# Designing a minibinder against bacterial molybdopterin synthase: a notebook of sequence changes

The target was the catalytic subunit of a bacterial molybdopterin synthase, an enzyme that helps build the molybdenum cofactor. The binder was a 77-residue helical minibinder. All structures and binding effects below are computed estimates, and experiments would be needed to confirm them.

Target sequence: MIRIKNTWIEITEAPLSVAAAYEFVVDETCGAVDLFVGTVRNQFEGKAVAALEYHGYAEMGEKVLQTLAERAFQQWNLGKIAIHHRLGLLHLTDISVVIAVSSPHRAESFEACRFIIEEIKKDVPIWKKEHFAEGEAAWKYTNPT

Starting binder sequence: MSEEELRLEVFDFLVEVVKKEKEPGIRRNAARMFVDFLSKAPKEDFERLERELMESIKDPKLREEARRWLEEFRRSQ

Folding the sequences together gives this model.
């Protein structure tokens, strides 16, 4: 992980904490905190999903996320940033990503938070594999009749 | 680190993933990401980077896909 005064970057197999990310970015100079919480849904492209598997590279991924946080600090007046991403097998409703951003006023935190989540999708070497509830085995099953 | 330094590390990293990763889907994702990142590189580097990617790919199916992706990228330039 990368954790400095104003930035906490962590890619981990451990469950993520929204409260921990929030508490890290709270600052007396900031009147706003924006949170994005990505969770596992029960559908992908019309198919029922049982689980998601996140595969990624923590060391390279954290470097990319740190540079992304630096870009956000350069573009907006922000207090602190936390970006946490989970790896491994996640079940429905598990948290896959937490982004917390604090700023003096709400507009900057909204804009920076959106910028961060959109850039993560493009630039971070973390990829997901869908585990469908009724996968290929269900389709291959032929009733022996 | 600068954006340029990170970019160079990302290209080298993705080549290593394509070469060494056991999961075909992960190798494909790394190759796809590599091609997407070409738009961030200086134009004078495109031929070298394309060659590095193609040389890293052992799977014939992935090599054919990557060739198509690179062709599309070149047309967009």
């Amino acid at each position: 992980m990368i954790r400095i005064k104003n930035t906490w970057i962590e890619i981990t197999e451990a469950p993520l904490s929204v409260a921990a990310a929030y508490e890290f970015v709270v600052d007396e100079t900031c009147g706003a905190v924006d949170l994005f919480v990505g969770t596992v849904r029960n559908q992908f492209e019309g198919k029922a999903v049982a689980a998601l598997e996140y595969h990624g590279y923590a060391e390279m991924g954290e470097k990319v996320l740190q540079t992304l946080a630096e870009r956000a600090f350069q573009q907006w007046n922000l207090g602190k940033i936390a970006i946490h991403h989970r790896l491994g097998l996640l079940h429905l409703t598990d948290i896959s990503v937490v982004i917390a951003v604090s700023s003096p006023h709400r507009a900057e935190s909204f804009e920076a938070c959106r910028f961060i989540i959109e850039e993560i999708k493009k630039d971070v070497p973390i990829w997901k594999k869908e585990h469908f509830a009724e996968g290929e085995a269900a389709w291959k099953y032929t009733n022996p009749t | 680190m600068s954006e340029e330094e990170l970019r160079l590390e990302v290209f080298d990293f993705l080549v290593e993933v394509v070469k060494k990763e056991k999961e075909p889907g992960i190798r494909r994702n790394a190759a796809r990401m590599f091609v997407d990142f070409l738009s961030k590189a200086p134009k004078e580097d495109f031929e070298r980077l394309e060659r590095e990617l193609m040389e890293s790919i052992k799977d014939p199916k992935l090599r054919e896909e990557a060739r198509r992706w690179l062709e599309e990228f070149r047309r967009s330039q």

The target site combined a helix bearing M60, K63, V64, T67 and R71 with a second helical stretch containing E119, K122 and D123. Nearby lay W127 on a strand and Y57, V124, P125 and Y141 in loops. It therefore offered greasy and aromatic surface edged with charge. The binder met it mainly through helices 1 and 2. In the starting model, F13, V17, I26 and M33 covered apolar surface, while E3, E9 and K40 paired with R71, K63 and D123. Each variant below was built on the parent sequence, meaning the best design up to that point.

## 1. F13H + M33L

Both changes replaced apolar residues of the starting design. On helix 1, F13 lay against the target's Y57, M60 and P125; on helix 2, M33 covered D123, V124, P125 and W127.

The variant was predicted to strongly destabilize the complex, so the parent sequence was kept. The model could not place this binder reliably, which leaves no new contacts to interpret and no way to divide the blame between the two changes.

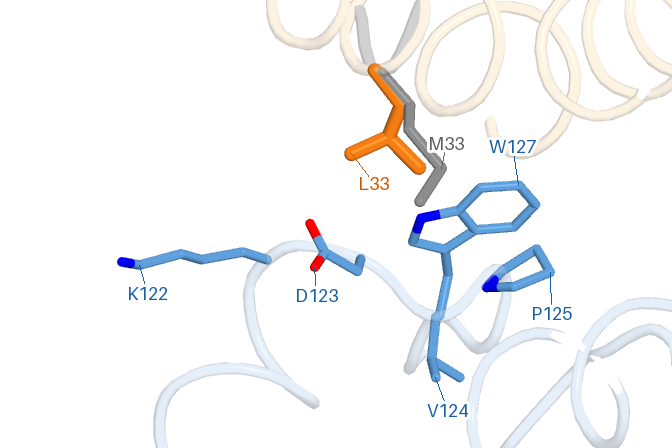
Close-up of M33L laid onto the earlier design's pose, with the old side chain gray, the new one orange and target residues including D123, P125 and W127 blue. The close-ups each come from a single predicted structure, whose polar contacts are dashed; the description keeps to bonds found in a majority of the models.

## 2. F13L + L14W + M33A

F13 and M33 again held the contacts just described. Their helix 1 neighbor L14 made only slight contact with the target's W127.

This variant underperformed the parent sequence in silico by a large margin and was not carried forward. Its binding position was uncertain. One plausible factor is size: alanine offers much less apolar surface than the methionine it replaced at position 33, although three changes were made together.

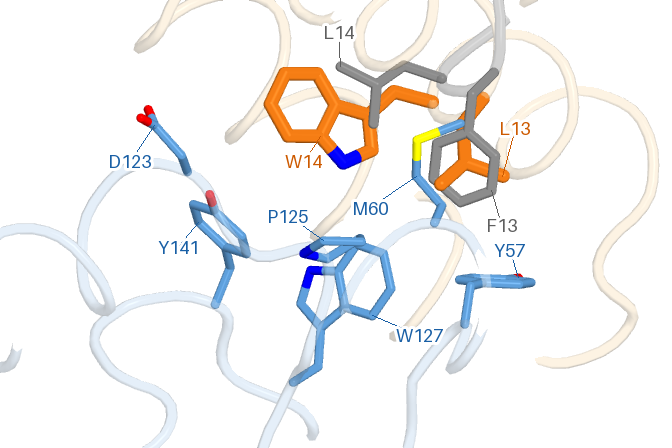
Close-up of F13L and L14W near target residues Y57, M60, P125 and W127.

## 3. L6V + M33L

On helix 1, L6 rested on the target's V64 and T67. M33 on helix 2 still spanned D123, V124, P125 and W127.

The pair was expected to reduce affinity, and the parent sequence stayed in place. V6 kept both of its predecessor's contacts and added K63. L33 lost V124 but reached Y141, while the unchanged V10 gained M60. These contacts do not explain the poorer prediction.

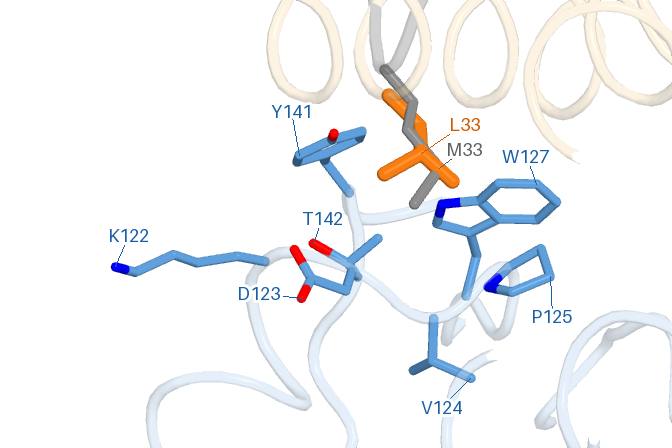
Close-up of M33L near target residues D123, V124, P125, W127 and Y141.

## 4. E3Q + F13E + M33E

At the start of helix 1, E3 formed a salt bridge with the target's R71. F13 and M33 supplied the apolar contacts noted above.

A large predicted destabilization followed, and the changes were dropped. No dependable interface was modeled. Charge offers a likely partial reason: E33 would put a negative side chain near the target's negative D123, and Q3 could not keep a salt bridge with R71.

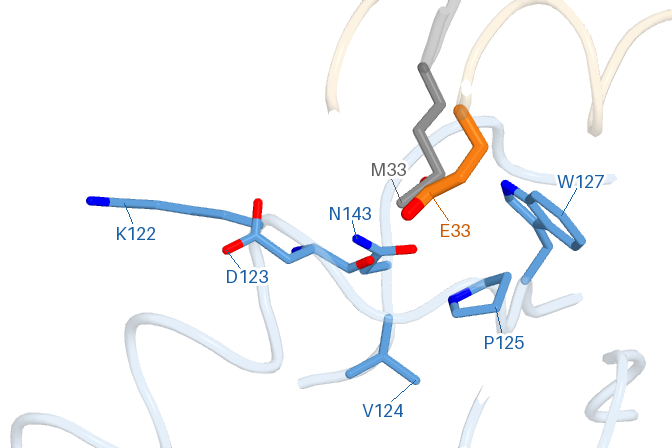
Close-up of M33E near target residues K122, D123, V124, P125 and W127.

## 5. V10A + L14M + M33L

V10, on helix 1, lightly touched the target's M60 and V64, and L14 had its slight contact with W127. M33 sat on D123, V124, P125 and W127.

In silico, the variant underperformed the parent sequence, which was retained. A10 kept only a faint contact with M60, M14 had no lasting contact, and L33 no longer reached V124. The unchanged E9 gained packing against K63. The smaller side chain at position 10 may have given up useful apolar surface, but the other changes could also have contributed.

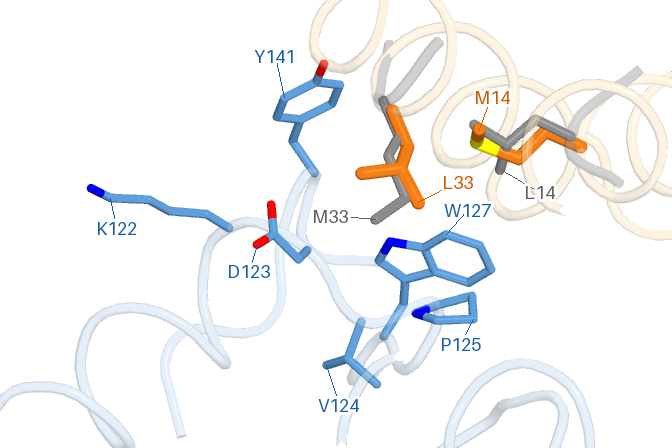
Close-up of M33L and L14M near target residues D123, V124, P125, W127 and Y141.

## 6. V10L + F37Q + S56A

V10 made light contact with M60 and V64. On helix 2, F37 only grazed the target's D123, and S56 on helix 3 had no lasting target contact.

This combination was expected to enhance affinity and became the new parent sequence. L10 now packed against M60, and Q37 hydrogen-bonded to D123 and to the backbone of K122. A56 remained without target contact, while I26 lost its contact with Y57. Polar glutamine probably suits this charged edge better than phenylalanine, though the gain belongs to the three changes jointly.

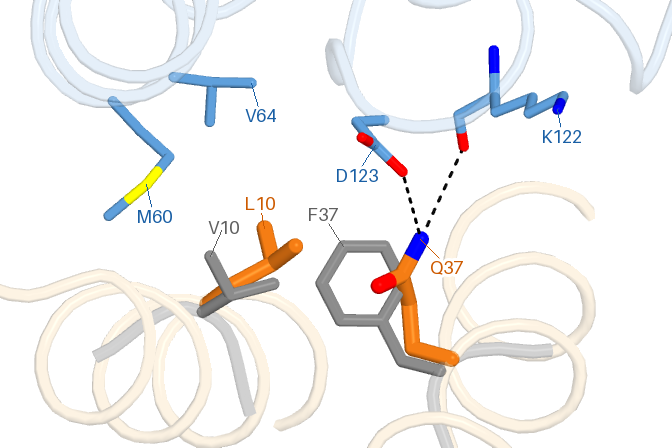
Close-up of F37Q and V10L near target residues M60, V64, K122 and D123.

## 7. L6I + D36S

In the new parent sequence, L6 touched K63, V64 and T67. D36, on helix 2, packed against the target's Y141 and hydrogen-bonded to it.

The variant was predicted to be essentially neutral, and the parent sequence was kept. I6 held K63 and T67 but lost V64; S36 left Y141 for a slight contact with K122. E21 also lost its packing against Y57. The model seems to tolerate these losses together, though opposing effects could be hidden within the pair.

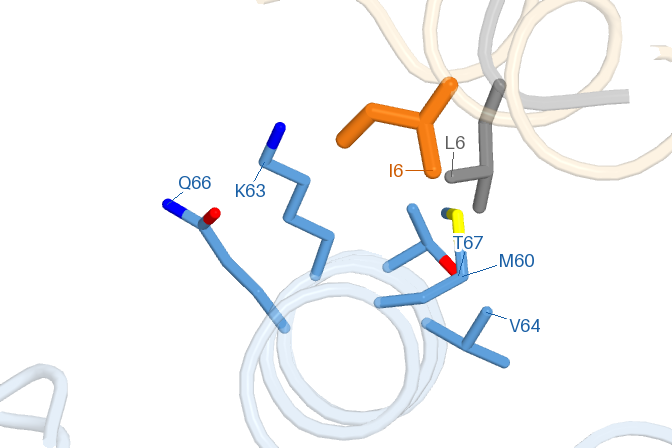
Close-up of L6I near target residues M60, K63, V64 and T67.

## 8. L6Y + L10V + G25A + A30Q

L6 covered K63, V64 and T67, and L10 packed on M60. On helix 2, G25 and A30 made only slight contact with the target's W139 and W127 respectively.

These four changes were predicted to destabilize the complex severely, so none was retained. The model gave no trustworthy placement. Tyrosine is larger and more polar than leucine, which may have suited position 6 poorly, but its effect was not isolated.

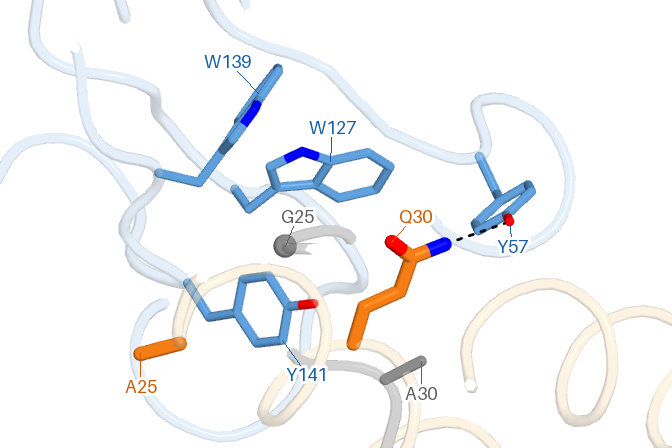
Close-up of A30Q and G25A near target residues Y57, W127, W139 and Y141.

## 9. E3N + F13R + E23Y

E3 packed on R71 and formed a salt bridge with it. F13 covered Y57, M60 and P125. In the loop between helices 1 and 2, E23 paired with the target's K129 and both packed on and hydrogen-bonded to W139.

Affinity was expected to fall sharply, and the parent sequence was unchanged. Where the variant would sit remained unclear. R13 would bring a positive charge to a largely apolar patch, a likely poor match, although two acidic residues were lost as well.

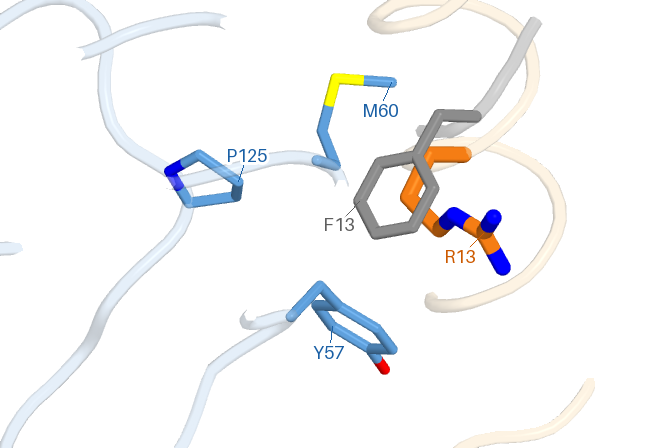
Close-up of F13R near target residues Y57, M60 and P125.

## 10. F13L + A30R

F13 had the same three partners, Y57, M60 and P125. A30 on helix 2 made a slight contact with W127.

The variant fell far short of the parent sequence in silico and was set aside. No reliable new contacts emerged. Leucine is apolar but lacks phenylalanine's aromatic ring, which may matter beside Y57; the large, charged R30 could equally have been at fault.

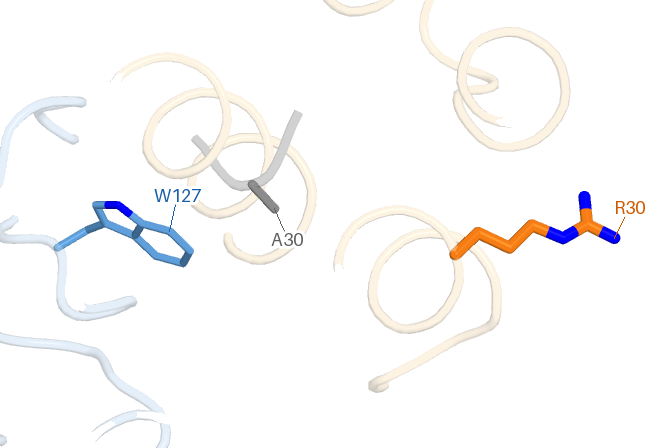
Close-up of A30R laid onto the earlier design's pose, near target residue W127.

## 11. E3K + V17T + G25A

E3 made its salt bridge with R71, V17 on helix 1 packed against Y57, and G25 slightly touched W139.

A strong destabilization was predicted, leaving the parent sequence in place. K3 had no stable target contact, T17 retained only a weak one with Y57, and A25 moved onto Y141. E23 lost its interactions with K129 and W139. Like charges probably explain K3's lost contact, since lysine and R71 are both positive, but not necessarily the whole decline.

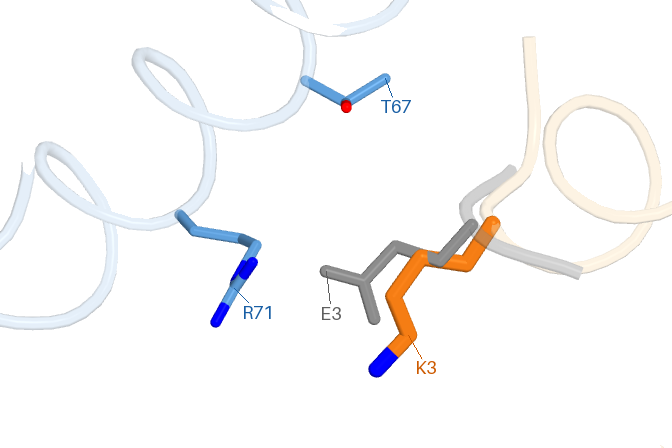
Close-up of E3K near target residues T67 and R71.

## 12. E9W + E21D

On helix 1, E9 touched M60 and K63 and formed a salt bridge with K63. E21, in the loop after that helix, packed on Y57 and hydrogen-bonded to it.

Affinity was expected to drop heavily, so both changes were discarded. W9 still met M60 but lost K63, and D21 lost Y57. N29 also lost a hydrogen bond to the backbone of K140. Neutral tryptophan cannot replace glutamate's charge pairing with K63, a likely contributor here.

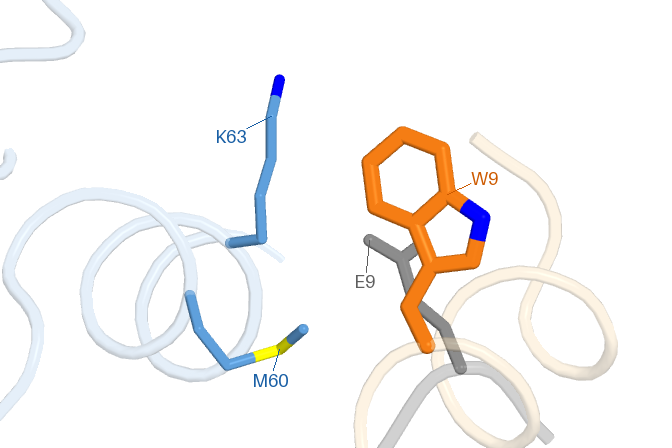
Close-up of E9W near target residues M60 and K63.

## 13. E21M + E23Y + M33W + Q37D

E21 engaged Y57, while E23 engaged K129 and W139. M33 covered D123, V124, P125 and W127, and Q37 hydrogen-bonded to D123 and the backbone of K122.

The group was predicted to be highly destabilizing and went no further. The modeled placement was too uncertain to read. D37 would set one negative charge near another, the target's D123, which may have hurt; the four effects cannot be separated.

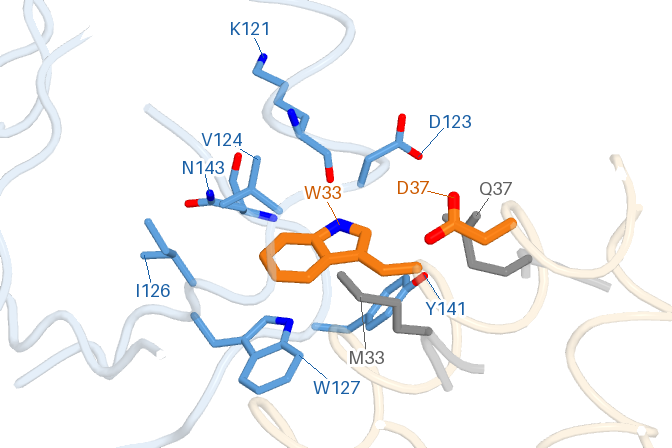
Close-up of M33W and Q37D laid onto the earlier design's pose, near target residues D123, V124, W127 and Y141.

## 14. L6V + F13H

L6 packed on K63, V64 and T67, and F13 on Y57, M60 and P125.

The variant outperformed its parent in silico and became the new parent sequence. V6 kept all of L6's contacts. H13 held Y57 and M60 but released P125, which L10 now reached. Histidine's aromatic ring may help it stand in for phenylalanine in this background, although the two changes were not tested apart.

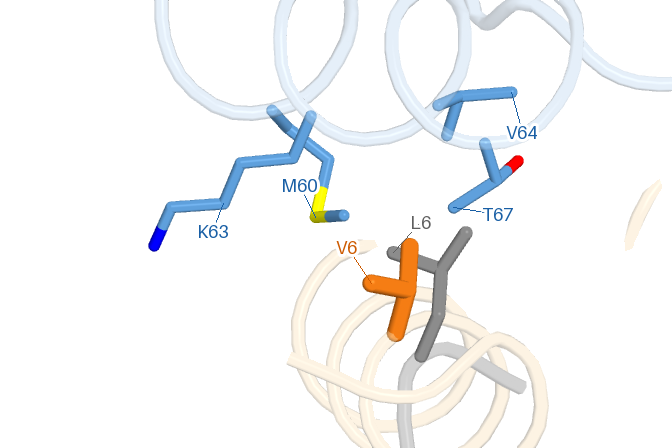
Close-up of L6V near target residues M60, K63, V64 and T67.

## 15. E3Y + L10V + Q37W

E3 paired with R71, L10 packed on M60 and P125, and Q37 hydrogen-bonded to D123 and the backbone of K122.

The complex was predicted to be much less stable, and the parent sequence was retained. Y3 contacted T67 instead of R71, and V10 lost P125. W37 packed on V64 and D123 and hydrogen-bonded to D123's backbone. E9 lost packing on K63, as did L14 on W127. Valine's smaller apolar surface at position 10 is one likely weakness among three changes.

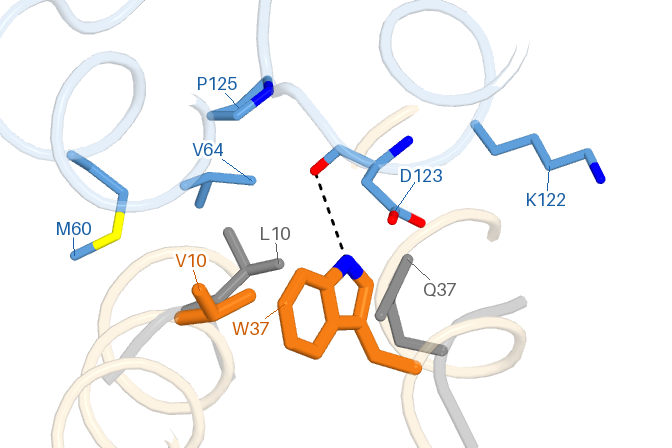
Close-up of L10V and Q37W near target residues M60, V64, K122, D123 and P125.

## 16. M1Q + M33L + P42R + F46V

M33 packed on D123, V124, P125, W127 and Y141, and its backbone hydrogen-bonded to Y141. M1 at the N-terminus, P42 in a loop and F46 on helix 3 had no lasting target contact.

The combination was expected to enhance affinity and was carried forward as the parent sequence. L33 kept D123, P125 and W127, while Q1 brushed K63. R42 and V46 stayed clear of the target. E3 lost its salt bridge with R71, E9 its packing on K63, and L14 its packing on W127. The contacts do not account for the improvement.

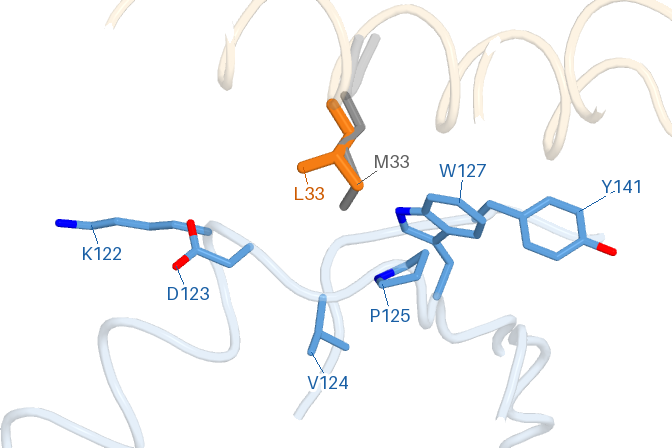
Close-up of M33L near target residues D123, V124, P125, W127 and Y141.

## 17. V6L + H13Y + N29Y + L33I

V6 packed on K63, V64 and T67, and H13 on Y57 and M60. On helix 2, N29 lay against W127, and L33 against D123, P125 and W127.

A large loss of affinity was expected, so the parent sequence stood. The variant had no dependable modeled interface. Tyrosine is much bulkier than asparagine and may have been hard to fit at position 29, but this cannot be separated from the other changes.

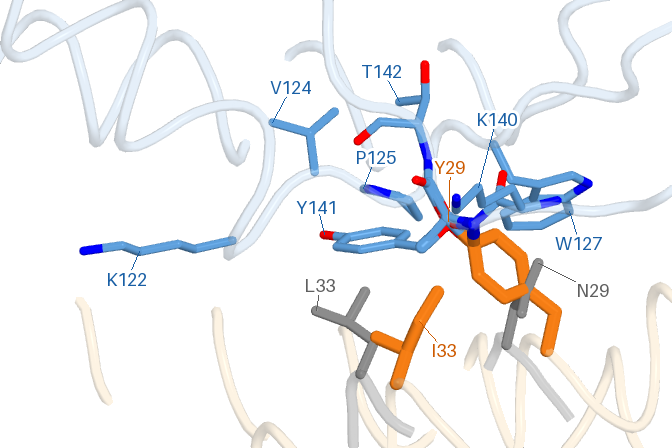
Close-up of N29Y and L33I near target residues V124, P125, W127, K140 and Y141.

## The resulting design

The best design overall was variant 16, predicted to bind far more strongly than the starting sequence.

Final binder sequence: QSEEEVRLELFDHLVEVVKKEKEPGIRRNAARLFVDQLSKARKEDVERLERELMEAIKDPKLREEARRWLEEFRRSQ

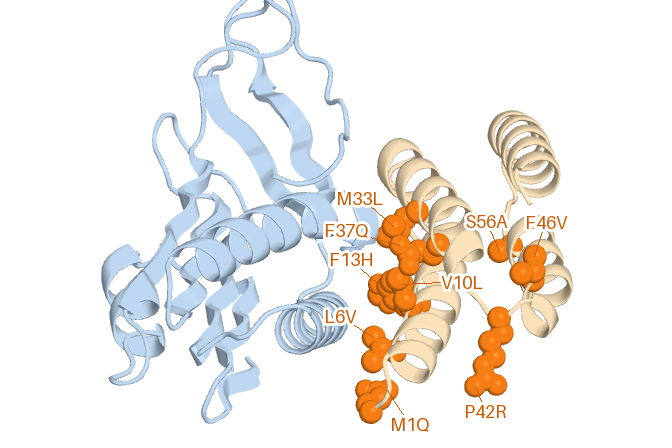
The whole final complex, with the target pale blue, the binder pale orange and side chains that differ from the start shown as orange spheres.

## What this target wants from a binder

The predictions favor an apolar strip along helix 1. Position 6 accepted leucine or valine in successful backgrounds, and isoleucine in a neutral pair. Leucine looked best at position 10: alanine and valine there accompanied weaker predictions. V17 met Y57, and the one polar replacement tried there came in a poor combination.

Position 13 faces Y57 and M60 and appears to want an aromatic side chain, but not just any. Phenylalanine and, later, histidine worked, while leucine, glutamate, arginine and tyrosine appeared only in failed groups. Position 33 should cover P125 and W127 with methionine or leucine. H13 and L33 failed together at first, yet both sit in the final design, so background matters.

Around this strip, the models favor matched polarity. E9 pairs with K63, K40 with D123, and Q37 with D123 and K122's backbone. E21 hydrogen-bonds to Y57, and both replacements tried there were in failing groups. Glutamate remains the safest choice at position 3, though its salt bridge with R71 was absent from the best design.

Best avoided are positive charge facing R71, negative charge added near D123, and charged residues at position 13. Because every variant combined changes, these are working preferences rather than proven rules.